The target is a Type II toxin-antitoxin system RelE/ParE family toxin from Photorhabdus, and the binder is a minibinder of 88 residues.

Target sequence: MSSVIVTPAATRDINRLIDFLYQRDTVAAKSALSIISKHIQALESNVLSGRPTEIYPLFELIIPFGGTGYILLYRELPGSNTRYILAIRHQREINYKH
Starting design: MSLKEETREIIKVLLPKNAEEYLKLIDIVADSPPKKGLEAQLEAVKELKKIEPGSPGNINFLKILRVYVGSTGNKKRIEAWKKVEKLL

Here is the predicted structure of the unmutated complex.
Amino acid sequence: MSSVIVTPAATRDINRLIDFLYQRDTVAAKSALSIISKHIQALESNVLSGRPTEIYPLFELIIPFGGTGYILLYRELPGSNTRYILAIRHQREINYKH
Amino acid sequence: MSLKEETREIIKVLLPKNAEEYLKLIDIVADSPPKKGLEAQLEAVKELKKIEPGSPGNINFLKILRVYVGSTGNKKRIEAWKKVEKLL
């Protein structure tokens, strides 16, 4: 069984993403919260795994949403049962400062 | 799954630290009738300050609560939140 820790940085990312969507569409904001939460839960239950990035031990998980989606960055060290959620970005943010 | 239940699951996943305390607060708001929406929302915000004032978790809870209220589609709850938000 694995576990997940949502870091403070990832929590701030979620806040930013929600604020953007809520001002435009409350239904979209709820749907985004739901799909992000379900993917994090899938990481915790090991139903899903992200793919490695070029920077070990960082992995990314794509969360499809509408015509694009979110990218979830997490860290998982060898032998660890814990995945640390480090960042969540909308794909259109494309390498914005984090 | 009801809006309340969906919101509770979101809180458990995204805010695991202090989740039980946050869940009590969402229940205060969700279980209150619309005509008591302002009272319930003010109580939830007041109790929130007892958990971890100013923390990223508390801030995220407020954003989730805002989304919950908006998602109800209920004018009384939504108008109440506009008043609560001005006091934050």

The structures described here are modelled, and every effect on binding comes from a computed interface score rather than an experiment.

The first round makes two swaps in the starting design, Leu14Ser on the binder's helix 1 and Pro56Gln on its helix 4. Together they are strongly disfavored by the calculation, so the starting design remains the parent. There, binder Leu14 lies against target Ile14 and Ser37, and binder Pro56 against target Thr11. With both changed, the model finds no reliable placement for the binder, so no new contacts can be read. Serine is smaller and more polar than leucine, which probably suits target Ile14 less well, but the two swaps are not separated.

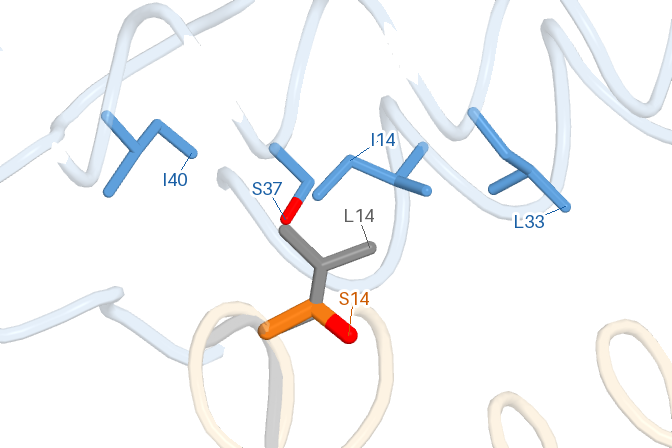
Close-up of Leu14Ser, laid onto the earlier design's pose, with the old side chain gray, the new one orange and target residues Ile14, Leu33, Ser37 and Ile40 blue. Only one of the repeated predictions is pictured each time, with dashes for its possible hydrogen bonds; the discussion ignores those that don't recur across predictions.

The next round pairs Val13Thr on helix 1 with Gly57Pro on helix 4. The pair is predicted to bind more tightly than the parent, and the doubly changed design becomes the new parent. Binder Val13 already sits against target Ser37, Ile40 and Gln41; Thr13 keeps all three contacts and adds hydrogen bonds to Ser37 and Gln41. A likely reason is that threonine's hydroxyl suits these polar neighbors while its methyl group still covers Ile40. Residue 57 has almost no contact with the target before the swap and none that lasts after it, so any part played by proline is not visible at the interface.

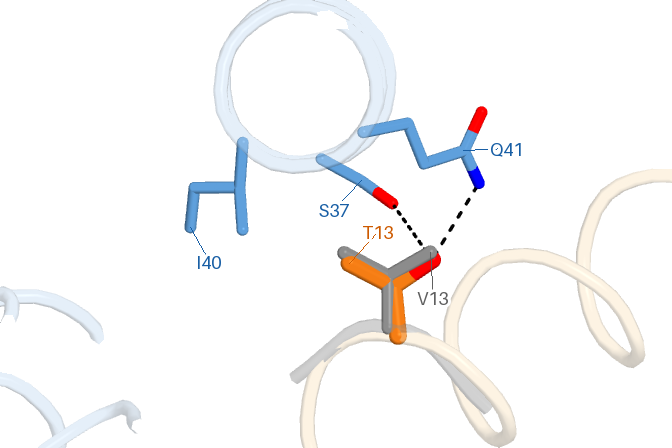
Close-up of Val13Thr, with target residues Ser37, Ile40 and Gln41 drawn.

A single swap follows on helix 4, Ile59Lys. The calculation disfavors it heavily, and the parent stays. Binder Ile59 rests against target Asn15; with lysine there, the modelled complex no longer settles into a dependable arrangement. The long, charged side chain may be hard to accommodate where a greasy one sat, though without a trustworthy pose this remains a guess.

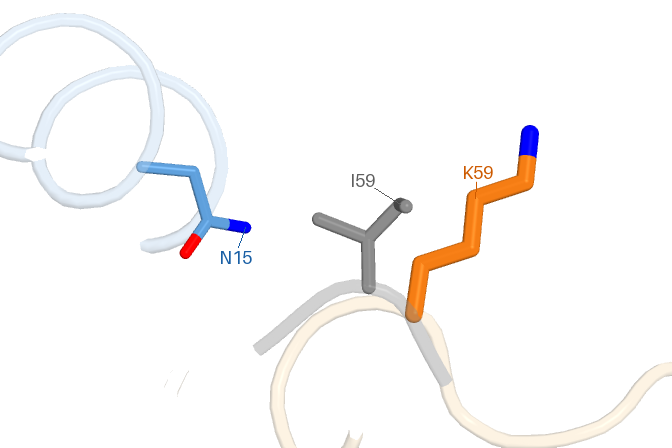
Close-up of Ile59Lys, with target residue Asn15 drawn.

Now Leu14Ile on helix 1 is combined with Asn60Tyr on helix 4. This combination is predicted to bind much more weakly, and it is not carried forward. In the parent, binder Leu14 has only marginal contact with target Ile14, Leu33 and Ile40, while binder Asn60 touches target Thr11 and hydrogen-bonds to target Asn15. The variant has no dependable pose. Tyrosine is far bulkier than asparagine and may not fit beside Thr11 and Asn15, but the change at Leu14 could also contribute.

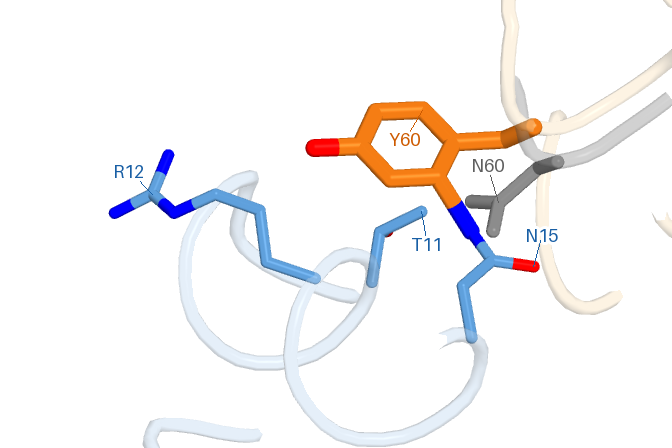
Close-up of Asn60Tyr, with target residues Thr11, Arg12 and Asn15 drawn.

Two neighbors on helix 1 change in the following round: Glu9Lys and Ile10Val. The pair is predicted to weaken binding, though less drastically than the swaps that cost the model its pose, and the parent is kept. Residue 9 stays at the margin, near target Ser37 and Gln41, whether it is glutamate or lysine. Binder Ile10 covers target Leu33 and Ser34, whereas Val10 reaches only Leu33. Valine's smaller side chain plausibly leaves less cover, although the charge reversal next door cannot be ruled out as a cause.

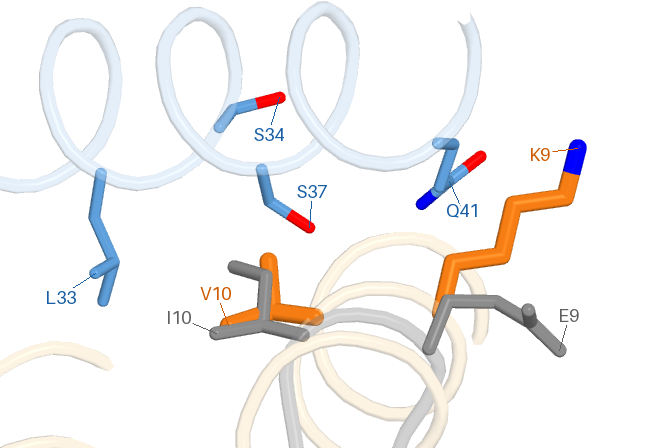
Close-up of Ile10Val and Glu9Lys, with target residues Leu33, Ser34, Ser37 and Gln41 drawn.

Helix 4 then takes two tyrosines side by side, Ile59Tyr and Asn60Tyr. The calculation comes down hard against them, leaving the parent unchanged. The residues they replace both meet target Asn15, Ile59 by packing and Asn60 through a hydrogen bond, and Asn60 also touches target Thr11. No trustworthy interface is modelled for the variant. Two large aromatic rings may be too much for this stretch, but their effects cannot be told apart.

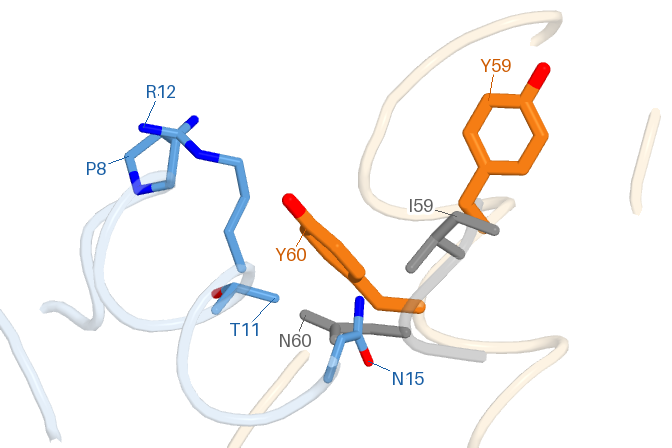
Close-up of Asn60Tyr and Ile59Tyr, with target residues Pro8, Thr11, Arg12 and Asn15 drawn.

Further along helix 4, the next round tests Gly70Phe alone. It is predicted to bind far more weakly than the parent, which therefore stays in place. Binder Gly70 lies at the edge of target Tyr22 and Thr26, with only slight contact. Replacing a residue that has no side chain with a large aromatic one may crowd this edge; the model offers no reliable pose in which to check.

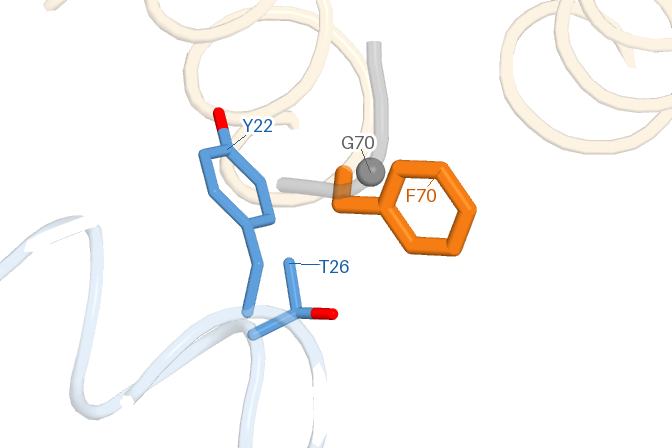
Close-up of Gly70Phe, with target residues Tyr22 and Thr26 drawn.

The pair Glu6Leu, on helix 1, and Val67Thr, on helix 4, comes next. Both residues meet target Lys30, and changing them together is strongly disfavored by the calculation; the parent survives. Binder Glu6 forms a salt bridge with Lys30 and a hydrogen bond to target Ser34, while binder Val67 packs against Lys30. With both replaced, the binder's placement becomes unreliable. Leucine has no charge to offer the lysine, a probable part of the loss, but the share due to threonine is unknown.

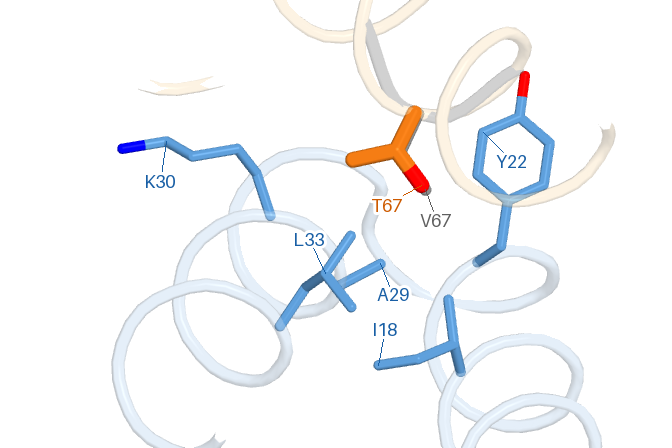
Close-up of Val67Thr, laid onto the earlier design's pose, with target residues Ile18, Tyr22, Ala29, Lys30 and Leu33 drawn.

Ile10Ser is tried by itself on helix 1. Binding is predicted to weaken greatly, and the parent is retained. Binder Ile10 packs against target Leu33 and Ser34, and the serine variant has no pose that can be trusted. Because nothing else changes, the predicted loss belongs to this position: a small polar side chain probably cannot replace the greasy surface that isoleucine sets against Leu33.

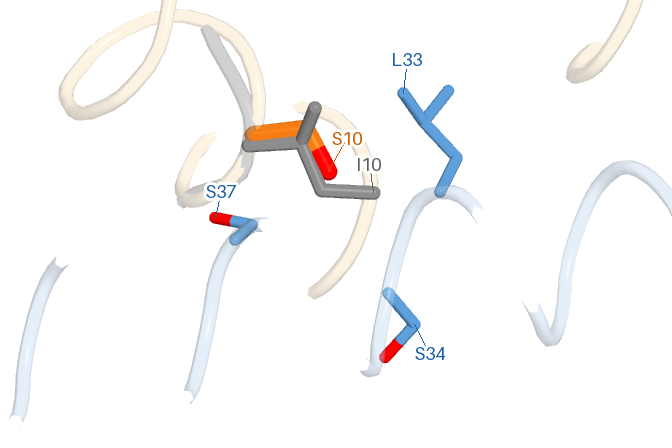
Close-up of Ile10Ser, laid onto the earlier design's pose, with target residues Leu33, Ser34 and Ser37 drawn.

Another round on helix 4 joins Ile64Val to Arg66Leu. The result is a large predicted loss of affinity, so neither swap is kept. Binder Ile64 only grazes target Leu33, but binder Arg66 forms a salt bridge with target Asp19 and packs on target Tyr22. The variant's pose is not dependable. Leucine cannot pair with the acidic Asp19, which makes the change at residue 66 the likelier source of trouble, without proving it.

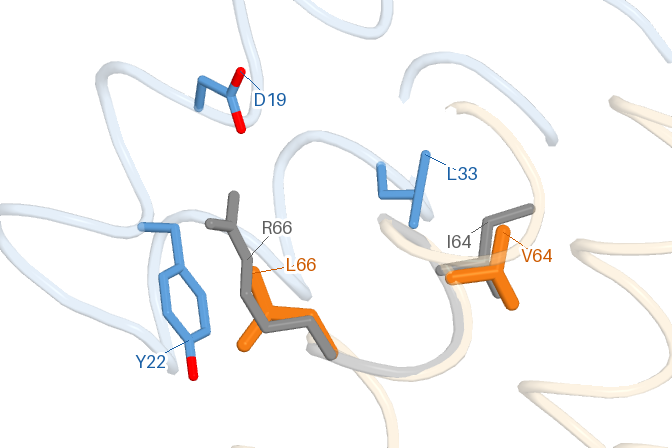
Close-up of Arg66Leu and Ile64Val, laid onto the earlier design's pose, with target residues Asp19, Tyr22 and Leu33 drawn.

Ser71Asn, again on helix 4, is a modest change on paper. Even so, the calculation disfavors it strongly, and the parent stands. Binder Ser71 packs against target Lys30; with asparagine, the model loses its confident arrangement. Both side chains are polar and uncharged, and the contacts do not explain so large an effect.

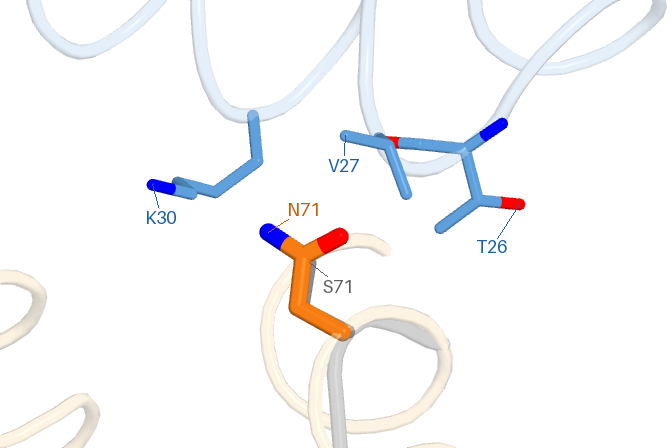
Close-up of Ser71Asn, laid onto the earlier design's pose, with target residues Thr26, Val27 and Lys30 drawn.

Two more helix 4 residues change together: Ile59Met and Lys63Leu. This pair is favored by the calculation and becomes the new parent. Met59 keeps the packing on target Asn15 that Ile59 had. Lys63 gives up its salt bridge with target Asp19, and Leu63 instead packs on target Asn15 and Ile18. Elsewhere, binder Ile10 gains contact with target Ser37, while Thr13 loses its hydrogen bond to that residue. One reading is that greasy cover over Ile18 outweighs the lost charge pair, since binder Arg66 still engages Asp19.

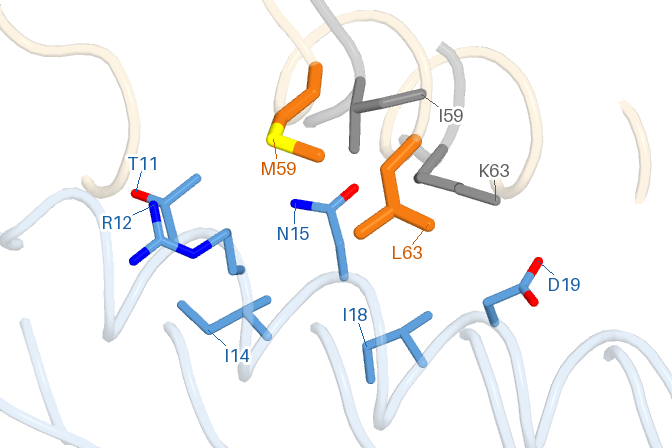
Close-up of Lys63Leu and Ile59Met, with target residues Thr11, Arg12, Ile14, Asn15, Ile18 and Asp19 drawn.

The following round reverses half of that change with Leu63Lys, leaving Met59 in place. It is predicted to bind far more weakly than the parent, so leucine stays at 63. Here the model does give contacts: Lys63 recovers its salt bridge with target Asp19 and still touches target Asn15, but the packing on target Ile18 goes, as does Met59's on Asn15. Thr13 regains its hydrogen bond to target Ser37. Beside Met59, then, the recovered charge pair does not appear to repay the lost greasy contact.

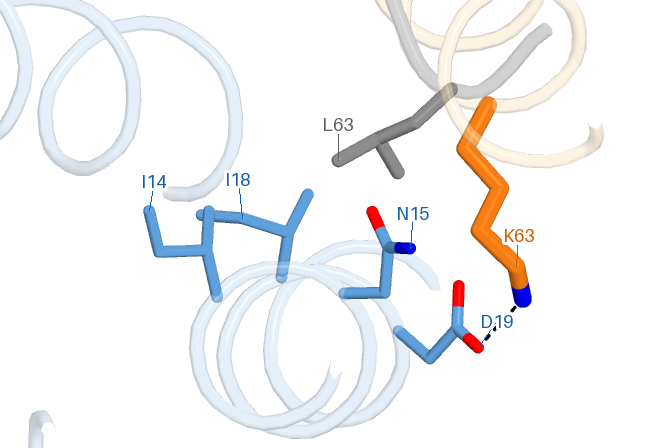
Close-up of Leu63Lys, with target residues Ile14, Asn15, Ile18 and Asp19 drawn.

Glu6Arg on helix 1 and Arg66Asp on helix 4 reverse two charges at once. The calculation rejects the pair by a wide margin, and the parent continues. Binder Glu6 forms a salt bridge with target Lys30, and binder Arg66 forms one with target Asp19 while packing on target Tyr22. After the swaps, like charges would face each other at both places, and repulsion is a natural explanation for the unreliable pose. Which site matters more is not shown.

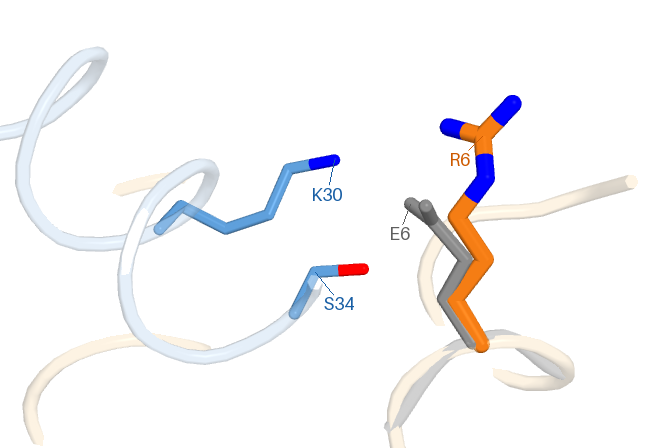
Close-up of Glu6Arg, laid onto the earlier design's pose, with target residues Lys30 and Ser34 drawn.

Ile10Leu on helix 1 is next, together with Ile28Lys on helix 2. Binding is predicted to become much weaker, and the parent is unchanged. Residue 28 has no lasting contact with the target either way. Binder Ile10 packs on target Leu33, Ser34 and Ser37, but Leu10 holds only Leu33; Met59 picks up target Arg12. Leucine is as greasy as isoleucine but differently branched, which may be why it covers less here. An indirect effect of Lys28 remains possible.

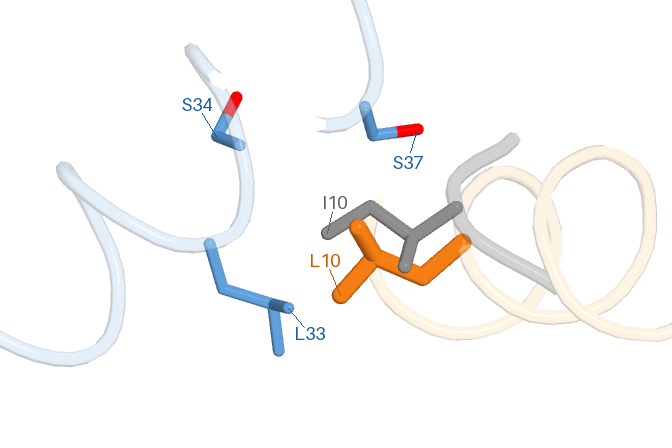
Close-up of Ile10Leu, with target residues Leu33, Ser34 and Ser37 drawn.

A lone swap on helix 4, Asn60Leu, follows. It is predicted to strengthen binding by a large margin and is carried forward as the new parent. Binder Asn60 offers a hydrogen bond to target Asn15; Leu60 gives that up and packs on target Thr11, Ile14 and Asn15. Binder Leu14 also gains contact with target Ser37, and Pro56 with target Thr11 and Arg12, while Met59 loses its packing on Asn15. The gain probably reflects a greasy side chain of moderate size meeting Ile14, which asparagine does not contact.

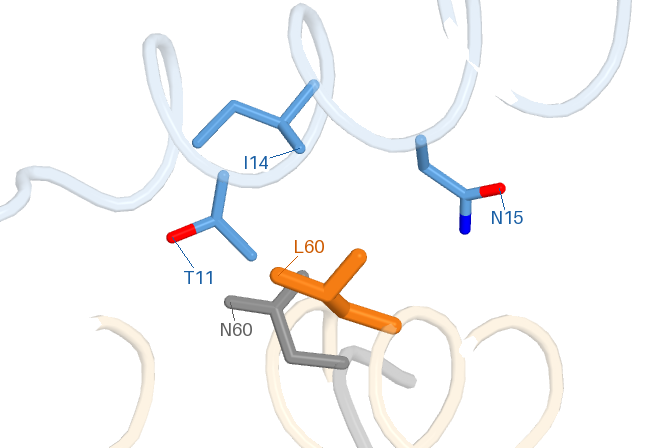
Close-up of Asn60Leu, with target residues Thr11, Ile14 and Asn15 drawn.

Helix 1 is revisited with Glu6Leu and Ile10Gln. The pair is disfavored by the calculation, plainly rather than drastically, and the parent holds. Leu6 loses the salt bridge with target Lys30 and merely skirts Lys30 and Ser34. Gln10 still packs on target Leu33 but no longer on Ser37. Thr13's hydrogen bond to target Gln41 and the one from Met59's backbone to target Asn15 also disappear. The lost charge pair offers a reasonable partial explanation, but the swaps are not tested apart.

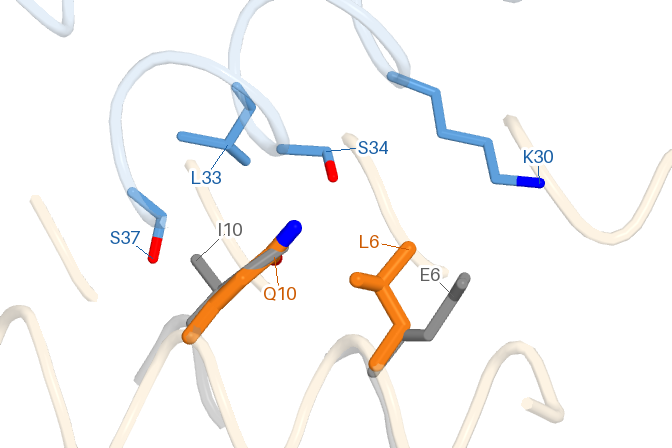
Close-up of Ile10Gln and Glu6Leu, with target residues Lys30, Leu33, Ser34 and Ser37 drawn.

Leu63Lys returns, this time with Gly70Phe, both on helix 4. Predicted binding is essentially unchanged, and the parent is kept. Lys63 holds the contacts Leu63 has with target Asn15, Ile18 and Asp19, and adds packing on target Tyr22, a hydrogen bond to Asn15 and a salt bridge with Asp19. Phe70 packs on target Thr26. Against this, binder Ile10 loses target Ser37, and Pro56 loses target Thr11 and Arg12. These gains and losses may roughly cancel. Each swap fared badly alone in an earlier parent, so the surrounding sequence, or the pairing, seems to matter.

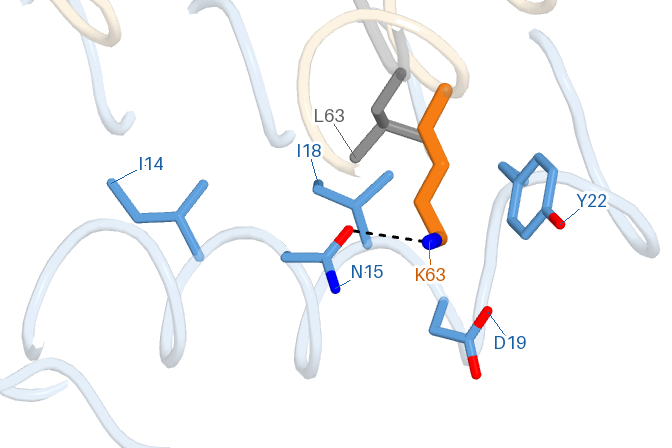
Close-up of Leu63Lys, with target residues Ile14, Asn15, Ile18, Asp19 and Tyr22 drawn.

The overall best is the design that gained Asn60Leu, which also carries Val13Thr, Gly57Pro, Ile59Met and Lys63Leu. It is predicted to bind far more tightly than the starting design, with a confidently modelled interface.

Final design: MSLKEETREIIKTLLPKNAEEYLKLIDIVADSPPKKGLEAQLEAVKELKKIEPGSPPNMLFLLILRVYVGSTGNKKRIEAWKKVEKLL

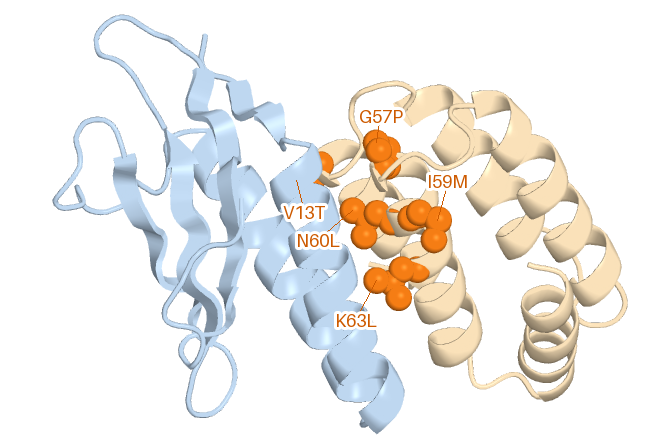
The whole final complex, with the target pale blue, the binder pale orange and the side chains that differ from the start shown as orange spheres.

For this target, the predictions favor a binder that lays two helices, 1 and 4, across the toxin's helical surface, with greasy contacts at the center and matched charges beside them. On helix 1, position 10 favors isoleucine against target Leu33: serine alone is strongly disfavored, and valine, leucine and glutamine also do worse, though each came with another swap. Threonine at 13 suits target Ser37, Ile40 and Gln41, with the caution that it arrived alongside Pro57. Leucine at 14 is best kept, since serine and isoleucine both appear only in losing pairs.

On helix 4, leucine at 60 has the clearest support, packing on target Thr11, Ile14 and Asn15; tyrosine there appears only in disfavored pairs. Methionine at 59 works beside Leu63, while lysine at 59 is strongly disfavored. Leucine at 63 is favored over lysine when Asn60 is present, but with Leu60 and Phe70 lysine does about equally well.

Charge should complement the target: an acid at 6 for Lys30 and a base at 66 for Asp19. Every swap that removes or reverses either charge is disfavored, though always in company. It is also prudent to leave Ser71 alone, and to avoid adding bulk at Gly70 without retesting it in the sequence at hand.